The surface we want to cover runs from an exposed helix, where aromatic side chains lie among charged ones, across several loops and onto a set of strands. It belongs to a GCN5 family acetyltransferase from Bacillales, and our binder is a helical miniprotein of 64 residues.

Here is the target: MQIEDVFGDFPTLETERVILRKLTMDDAEDMYEYASDSEVAKYTTWEAHNSIEDSVGFLNFLIQKYNNKQLAPWGIMLKSNQKVIGTCGYMNWIPQINRAELAYALSREFWGKGIMTEAANEILEFGFDKMKLNRIEAFCLSENAGSKALMRKIGMKHEGTLLEYIYLKGAYRDVDIRALLRRDYVKL

And here is the starting binder: VDYSKMTPKELRAVAKELSLSGTPEQKREAIKAANVALEGADGNPKQSSDVFEALEFLYSYRVF

A model of the two together, with the target as the first chain:
Amino acid sequence: MQIEDVFGDFPTLETERVILRKLTMDDAEDMYEYASDSEVAKYTTWEAHNSIEDSVGFLNFLIQKYNNKQLAPWGIMLKSNQKVIGTCGYMNWIPQINRAELAYALSREFWGKGIMTEAANEILEFGFDKMKLNRIEAFCLSENAGSKALMRKIGMKHEGTLLEYIYLKGAYRDVDIRALLRRDYVKL
Amino acid sequence: VDYSKMTPKELRAVAKELSLSGTPEQKREAIKAANVALEGADGNPKQSSDVFEALEFLYSYRVF
């Protein structure tokens, strides 16, 4: 299976509260709202956006990935107000061994409401059913309690802590690795 | 270092190094330079692969 066989026609997904779709340039203000929040960026590899131009630049990059039939994240659009409130998707997909990494970001306003769990469960189902993944993994800083709680809720199993694995935002950081295997996945 | 004066090939090489060891400020400035270079190809169906690869290194969206 090639990446473009799945993402050449980027799939739109739907849950109770959100639509998972391609991002467009019209999403720039919505993205800037959550991506400029230092608490959202606190444990990420990217820096909080300083101006809307940072969000426009990132959106332009993502739009080119969609156009090039490359792996790219879904935008999370809240149905009730049509706002994009985050992203979720796969990175580092290795089709030859059916493995990918889950990554995400969510507006702080929507933390603790089960929205990311809902979106991630839909994306996990897509990964196992459509991408034919065997292993979906996720990494988080050991100090990122919110991400660890999310990973537990979506059924990921802790596999280890990698000491001083990454230099990030001025310090060496411990990283937790978690994964969900196809054989352990239960559709809800 | 003035990333805005680099060629696409130089930007790709620097972006790879910065993704591993760059400061937030270095990454931000390299992103700005690469986006300017990419917009300079606006309306061109061929993408400069070097500039796009630089952006691939710099626009990591991994959550830790």

Every structure and effect that follows is a model's prediction, untested by experiment. The residues we replace are always the binder's, and the partners they touch are the target's.

We begin with Y59M. Tyr59, in the binder's third helix, rests against target Gly57, Phe58 and Phe61 and hydrogen-bonds to the Phe58 backbone. The replacement is predicted to impair binding. No reliable pose emerges, but a flexible methionine may be a poor substitute for the ring and its hydroxyl.

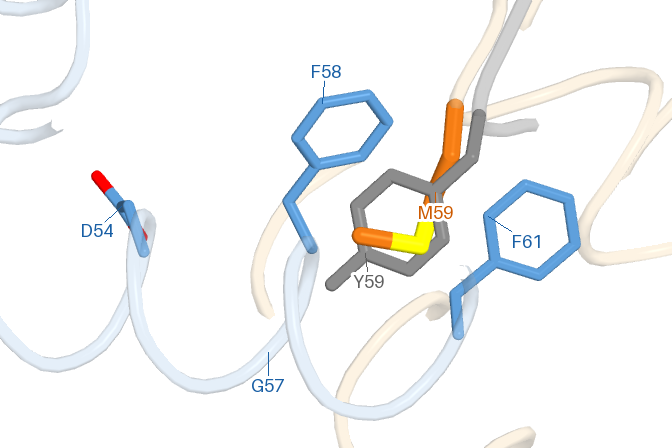
Y59M beside target Gly57, Phe58 and Phe61, with the old side chain gray, the new one orange and the target blue. Only one of the repeated predictions is pictured each time, with dashes for its possible hydrogen bonds; the text follows the consensus of the predictions, so the two can differ.

Next comes R62Y+V63F, in the binder's tail. Arg62 hydrogen-bonds through its backbone to target Thr45, touches Met91 and forms a salt bridge with Glu101, while Val63 meets Tyr104. Computed binding is essentially unchanged, so we keep the starting design. Tyr62 only grazes Thr45 and Met91, whereas Phe63 lies against Thr45, Phe139 and Cys140, so a gain may offset a loss.

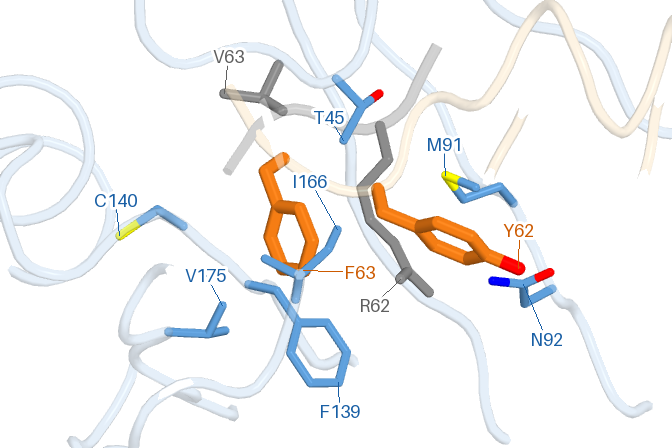
R62Y+V63F with target Thr45, Met91, Phe139 and Cys140.

K27R changes a second-helix lysine that just brushes target Thr45. It is predicted to be neutral, and we leave it behind. Arg27 forms a salt bridge with Glu47, and binder Phe64 gains a backbone hydrogen bond to Leu141, but these may do little more than replace bonds to water.

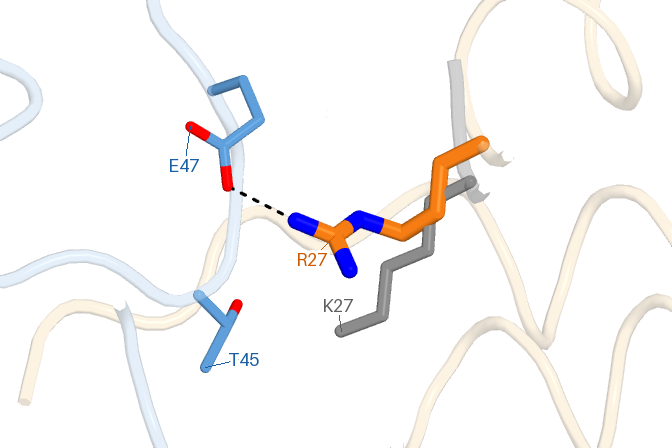
K27R near target Thr45 and Glu47.

Now consider R28A+L55F. Arg28, in the second helix, touches target Asn50 and pairs with Asp54; Leu55, in the third, leans on Phe61. This candidate is expected to be a far weaker binder, and it cannot be placed with confidence. The cause could be the lost salt bridge, crowding by the larger ring, or both.

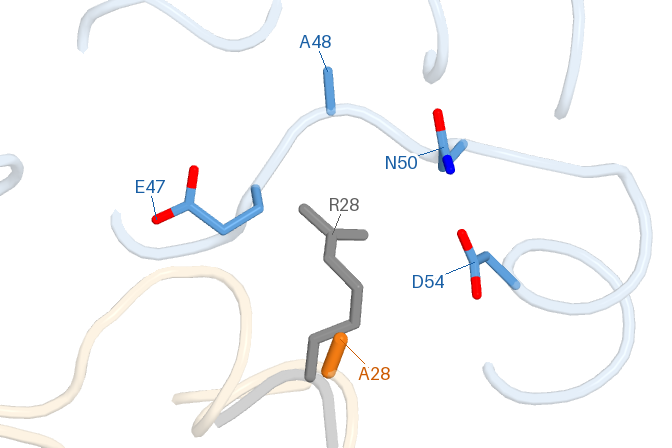
R28A with target Glu47, Asn50 and Asp54.

K27I+R62M removes the positive charges of Lys27, near target Thr45, and Arg62, the partner of Glu101. Computed binding goes down. Without a trustworthy pose we cannot blame either replacement, particularly as an earlier candidate tolerates losing Arg62.

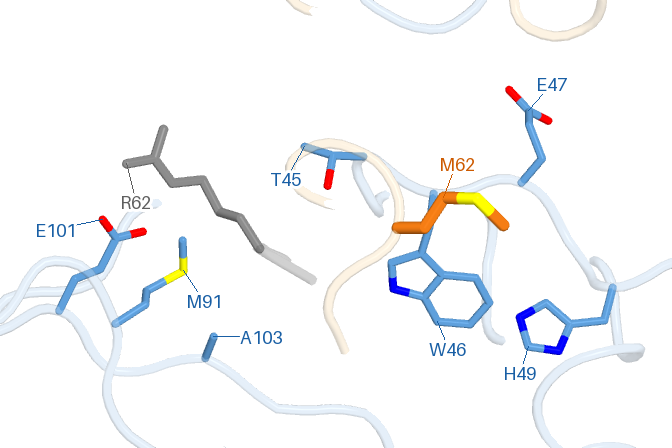
R62M, laid onto the earlier design's pose, near target Thr45, Met91 and Glu101.

With N35H we change a second-helix asparagine that sits against target Gly57. The replacement is predicted to improve binding, giving us a new best design so far. His35 keeps that contact and adds a hydrogen bond to the glycine's backbone, which is probably easy for a ring to approach because no side chain shields it.

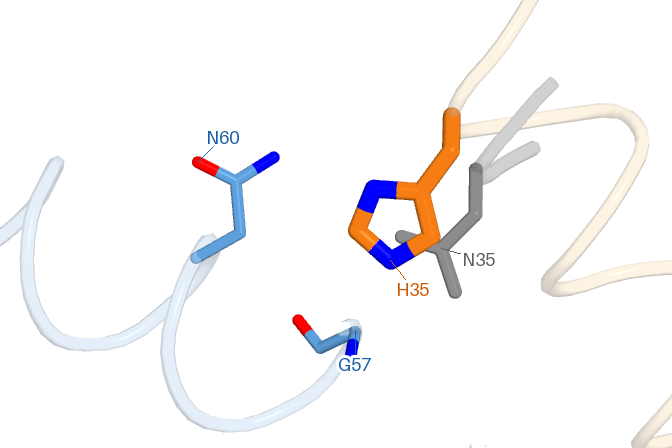
N35H beside target Gly57 and Asn60.

On that background we try S48Y+Y61R. Ser48, in the third helix, has no lasting target contact, while Tyr61, in the tail, touches Phe58, Pro73, Met91 and Ala103. Computed binding goes up, and both replacements stay. Tyr48 reaches Gln64 with a hydrogen bond, and Arg61 lies against Trp46 and Phe58. The longer reach may help, as may a positive charge beside aromatic rings, but we cannot separate them.

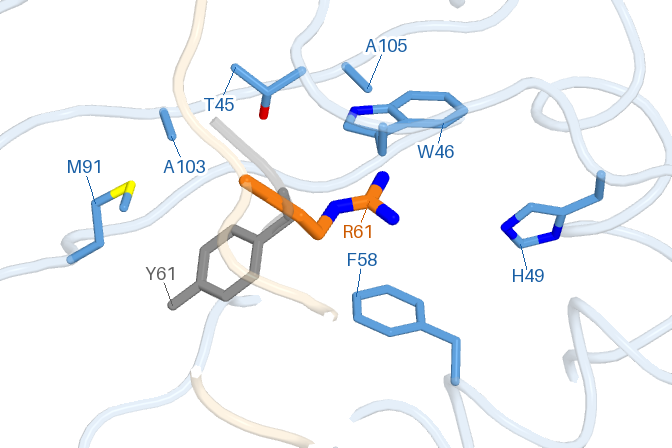
Y61R among target Trp46, Phe58, Met91 and Ala103.

What about S21R, at a loop serine with no steady partner? This candidate is more likely to bind, by the model, and we carry it forward. Arg21 lies along target Tyr167 and hydrogen-bonds to Tyr172, apparently spanning a gap that serine cannot.

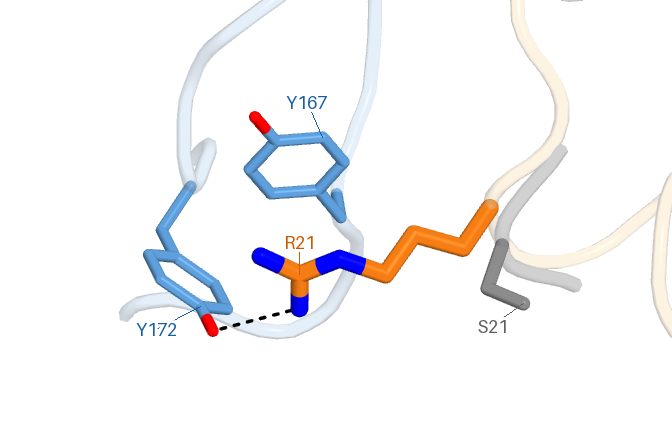
S21R with target Tyr167 and Tyr172.

L20V+E56V alters first-helix Leu20, which skims target Tyr167, and third-helix Glu56, which touches Phe61 and forms a salt bridge with Lys65. Computed binding drops sharply. Val20 still skims Tyr167 and Val56 still meets Phe61, so the missing salt bridge is our main suspect, although neither replacement is tried alone.

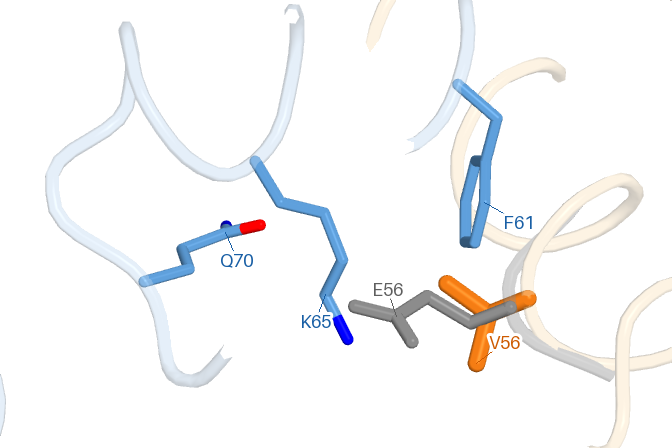
E56V near target Phe61, Lys65 and Gln70.

Y59L returns to Tyr59, which now hydrogen-bonds to the backbones of target Gly57 and Phe58 while covering both and Phe61. We get a candidate expected to be a weaker binder. Leu59 keeps Phe58 and Phe61 but loses the hydrogen bonds, suggesting that nonpolar contact alone falls short. Elsewhere, binder Arg61 gains a hydrogen bond to His49, and binder His35 stops resting on Asn60.

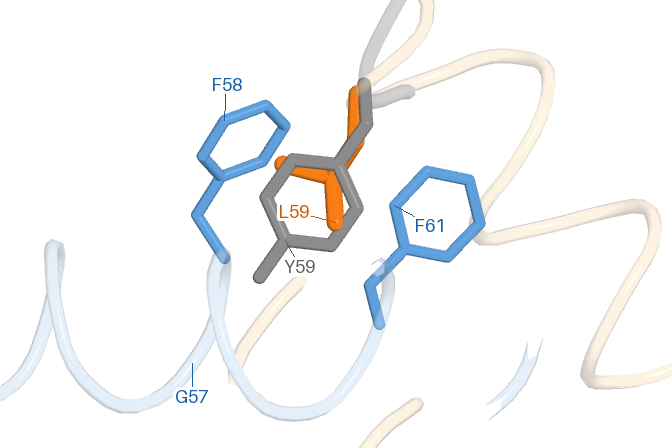
Y59L against target Gly57, Phe58 and Phe61.

V63A trims the tail valine that touches target Ala103 and Tyr104. Computed binding holds about level, and valine stays. Ala63 retains only Ala103, so the Tyr104 contact seems to contribute little here.

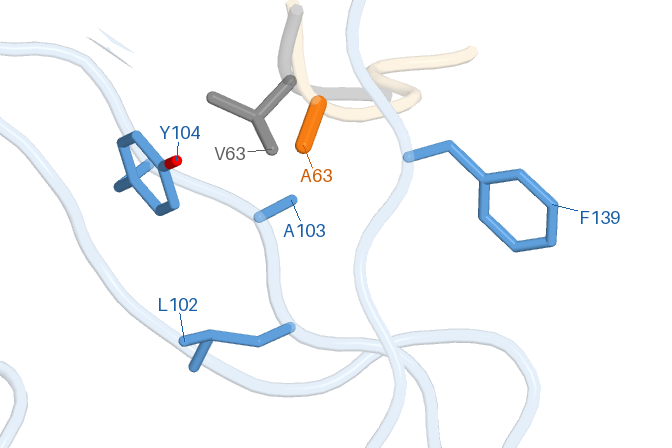
V63A with target Ala103, Tyr104 and Phe139.

Y59H puts a different ring where Tyr59 covers target Gly57, Phe58 and Phe61. It is predicted to be strongly deleterious, and no dependable pose results. Histidine is shorter and more polar, and like methionine and leucine it presumably cannot combine broad packing with a bond to the target backbone.

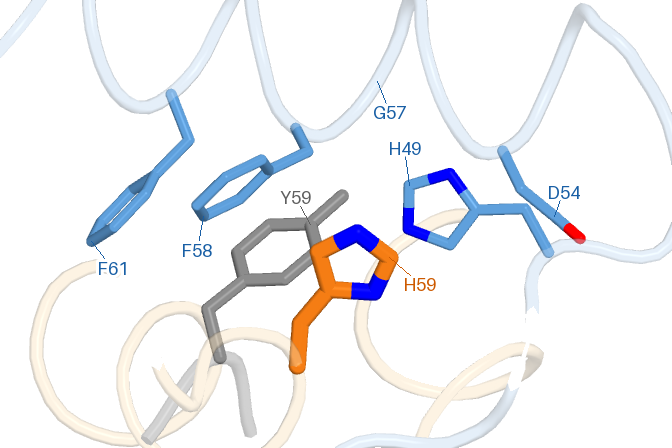
Y59H, laid onto the earlier design's pose, near target Gly57, Phe58 and Phe61.

F52Y adds a hydroxyl to third-helix Phe52, which nestles against target Phe61, Gln64 and Lys65. By the model, this candidate is less likely to bind. Tyr52 hydrogen-bonds to Lys65 but leaves Gln64. Elsewhere in the binder, Ser60 gains a hydrogen bond to Thr45, while His35 and Arg62 lose their packing with Asn60 and Phe139. Accommodating a polar tip may disturb the fit.

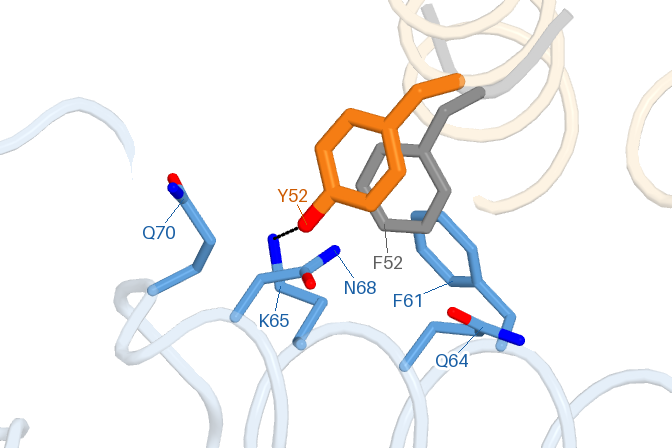
F52Y beside target Phe61, Gln64 and Lys65.

F52M gives that same Phe52 site, against target Phe61, Gln64 and Lys65, a flexible chain. The replacement is predicted to be beneficial and joins the best design so far. Met52 touches Phe61 and Gln64, and binder Arg62 loses Phe139, so the contacts do not explain the gain. Perhaps a pliable nonpolar chain settles more comfortably.

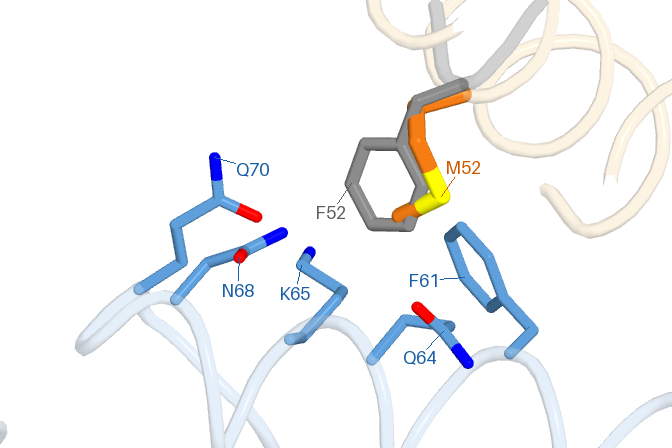
F52M beside target Phe61, Gln64 and Lys65.

M52N then exchanges the methionine on target Phe61 and Gln64 for a short amide. Computed binding falls steeply. Asn52 hardly reaches Phe61, and binder Arg61 trades Trp46 for Pro73. Asparagine is probably too small and polar to cover this patch.

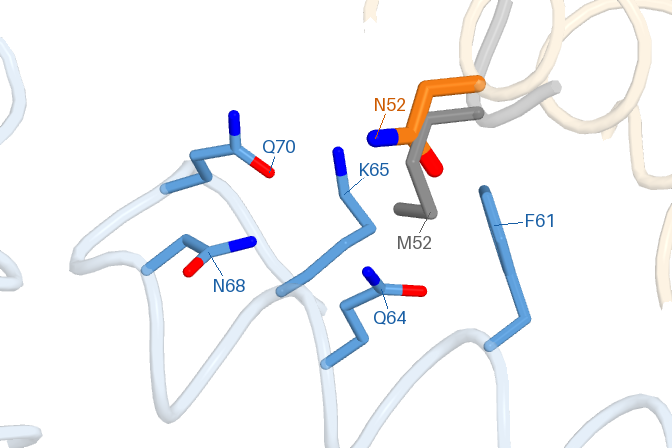
M52N beside target Phe61, Gln64 and Lys65.

F64N changes the binder's terminal residue, which touches target Thr45, Phe139, Leu141 and Ile166 and shares a backbone hydrogen bond with Tyr43. This candidate is expected to be a stronger binder, and we keep it. Asn64 sits against Ala103 and Tyr104 and hydrogen-bonds to the backbones of Leu102, Tyr104 and Phe139, while its own backbone bonds to Phe139, Asn144 and Ser147. A small amide plausibly satisfies strand backbone groups that a phenyl ring cannot.

Its binder neighbours adjust too. Arg61 bonds to target Thr87, Val63 meets Thr44, Arg62 shifts its packing from Met91 and Glu101 to Thr45, and Tyr59 lifts off Gly57.

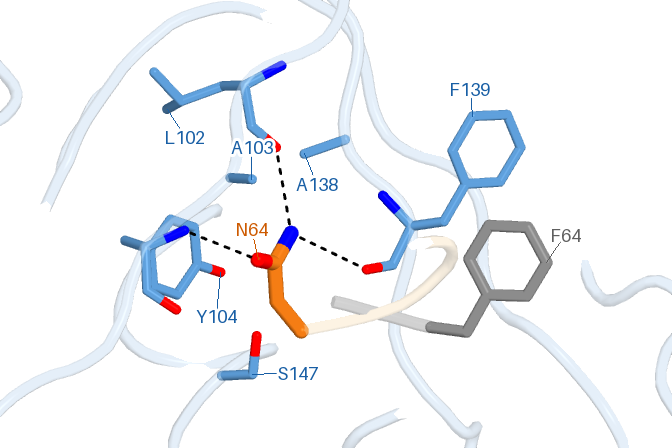
F64N, with the old binder laid onto the new pose, among target Leu102, Tyr104, Phe139 and Ser147.

R21M replaces the loop arginine that lies along target Tyr167 and bonds to Tyr172. The change is predicted to be neutral, so arginine remains. Met21 keeps only Tyr167, suggesting that reaching this ring matters more than the hydrogen bond.

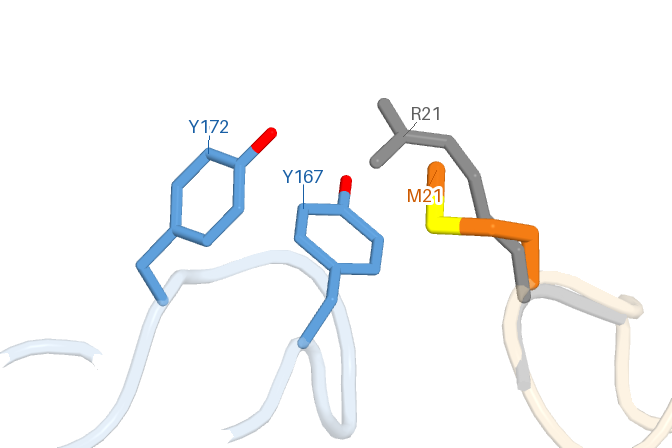
R21M with target Tyr167 and Tyr172.

The best design overall therefore carries S21R+N35H+S48Y+F52M+Y61R+F64N. Its interface is modelled with confidence, and it is expected to be a far stronger binder than the start.

Here is its sequence: VDYSKMTPKELRAVAKELSLRGTPEQKREAIKAAHVALEGADGNPKQYSDVMEALEFLYSRRVN

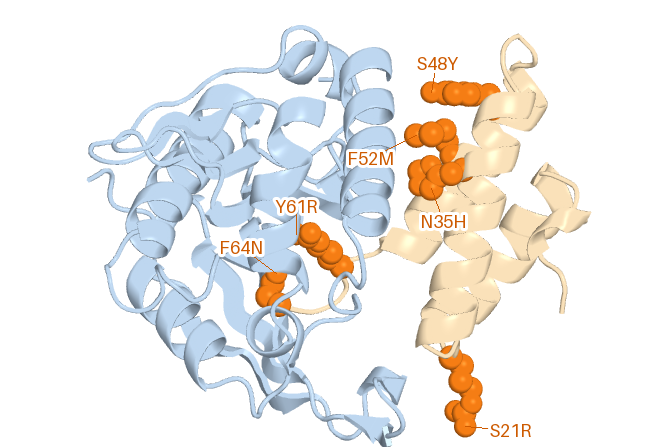
The whole final complex, with the target pale blue, the binder pale orange and side chains that differ from the start as orange spheres.

So what does this target want? Along its exposed helix, the predictions favor a binder with tyrosine at 59 for packing and backbone bonding, histidine at 35 over target Gly57, and flexible, nonpolar methionine at 52. With less certainty, because the evidence comes from paired replacements, they favor binder Tyr48, Leu55 and Arg61, and salt bridges from Arg28 and Glu56 to target Asp54 and Lys65.

Beyond that helix, they favor a long side chain at binder position 21 to reach target Tyr167, and asparagine at 64 to bond with the strands, while position 63 appears tolerant, at least alongside binder Phe64. They advise against giving up Tyr59, putting a polar group at 52, or assuming that every added hydrogen bond will help.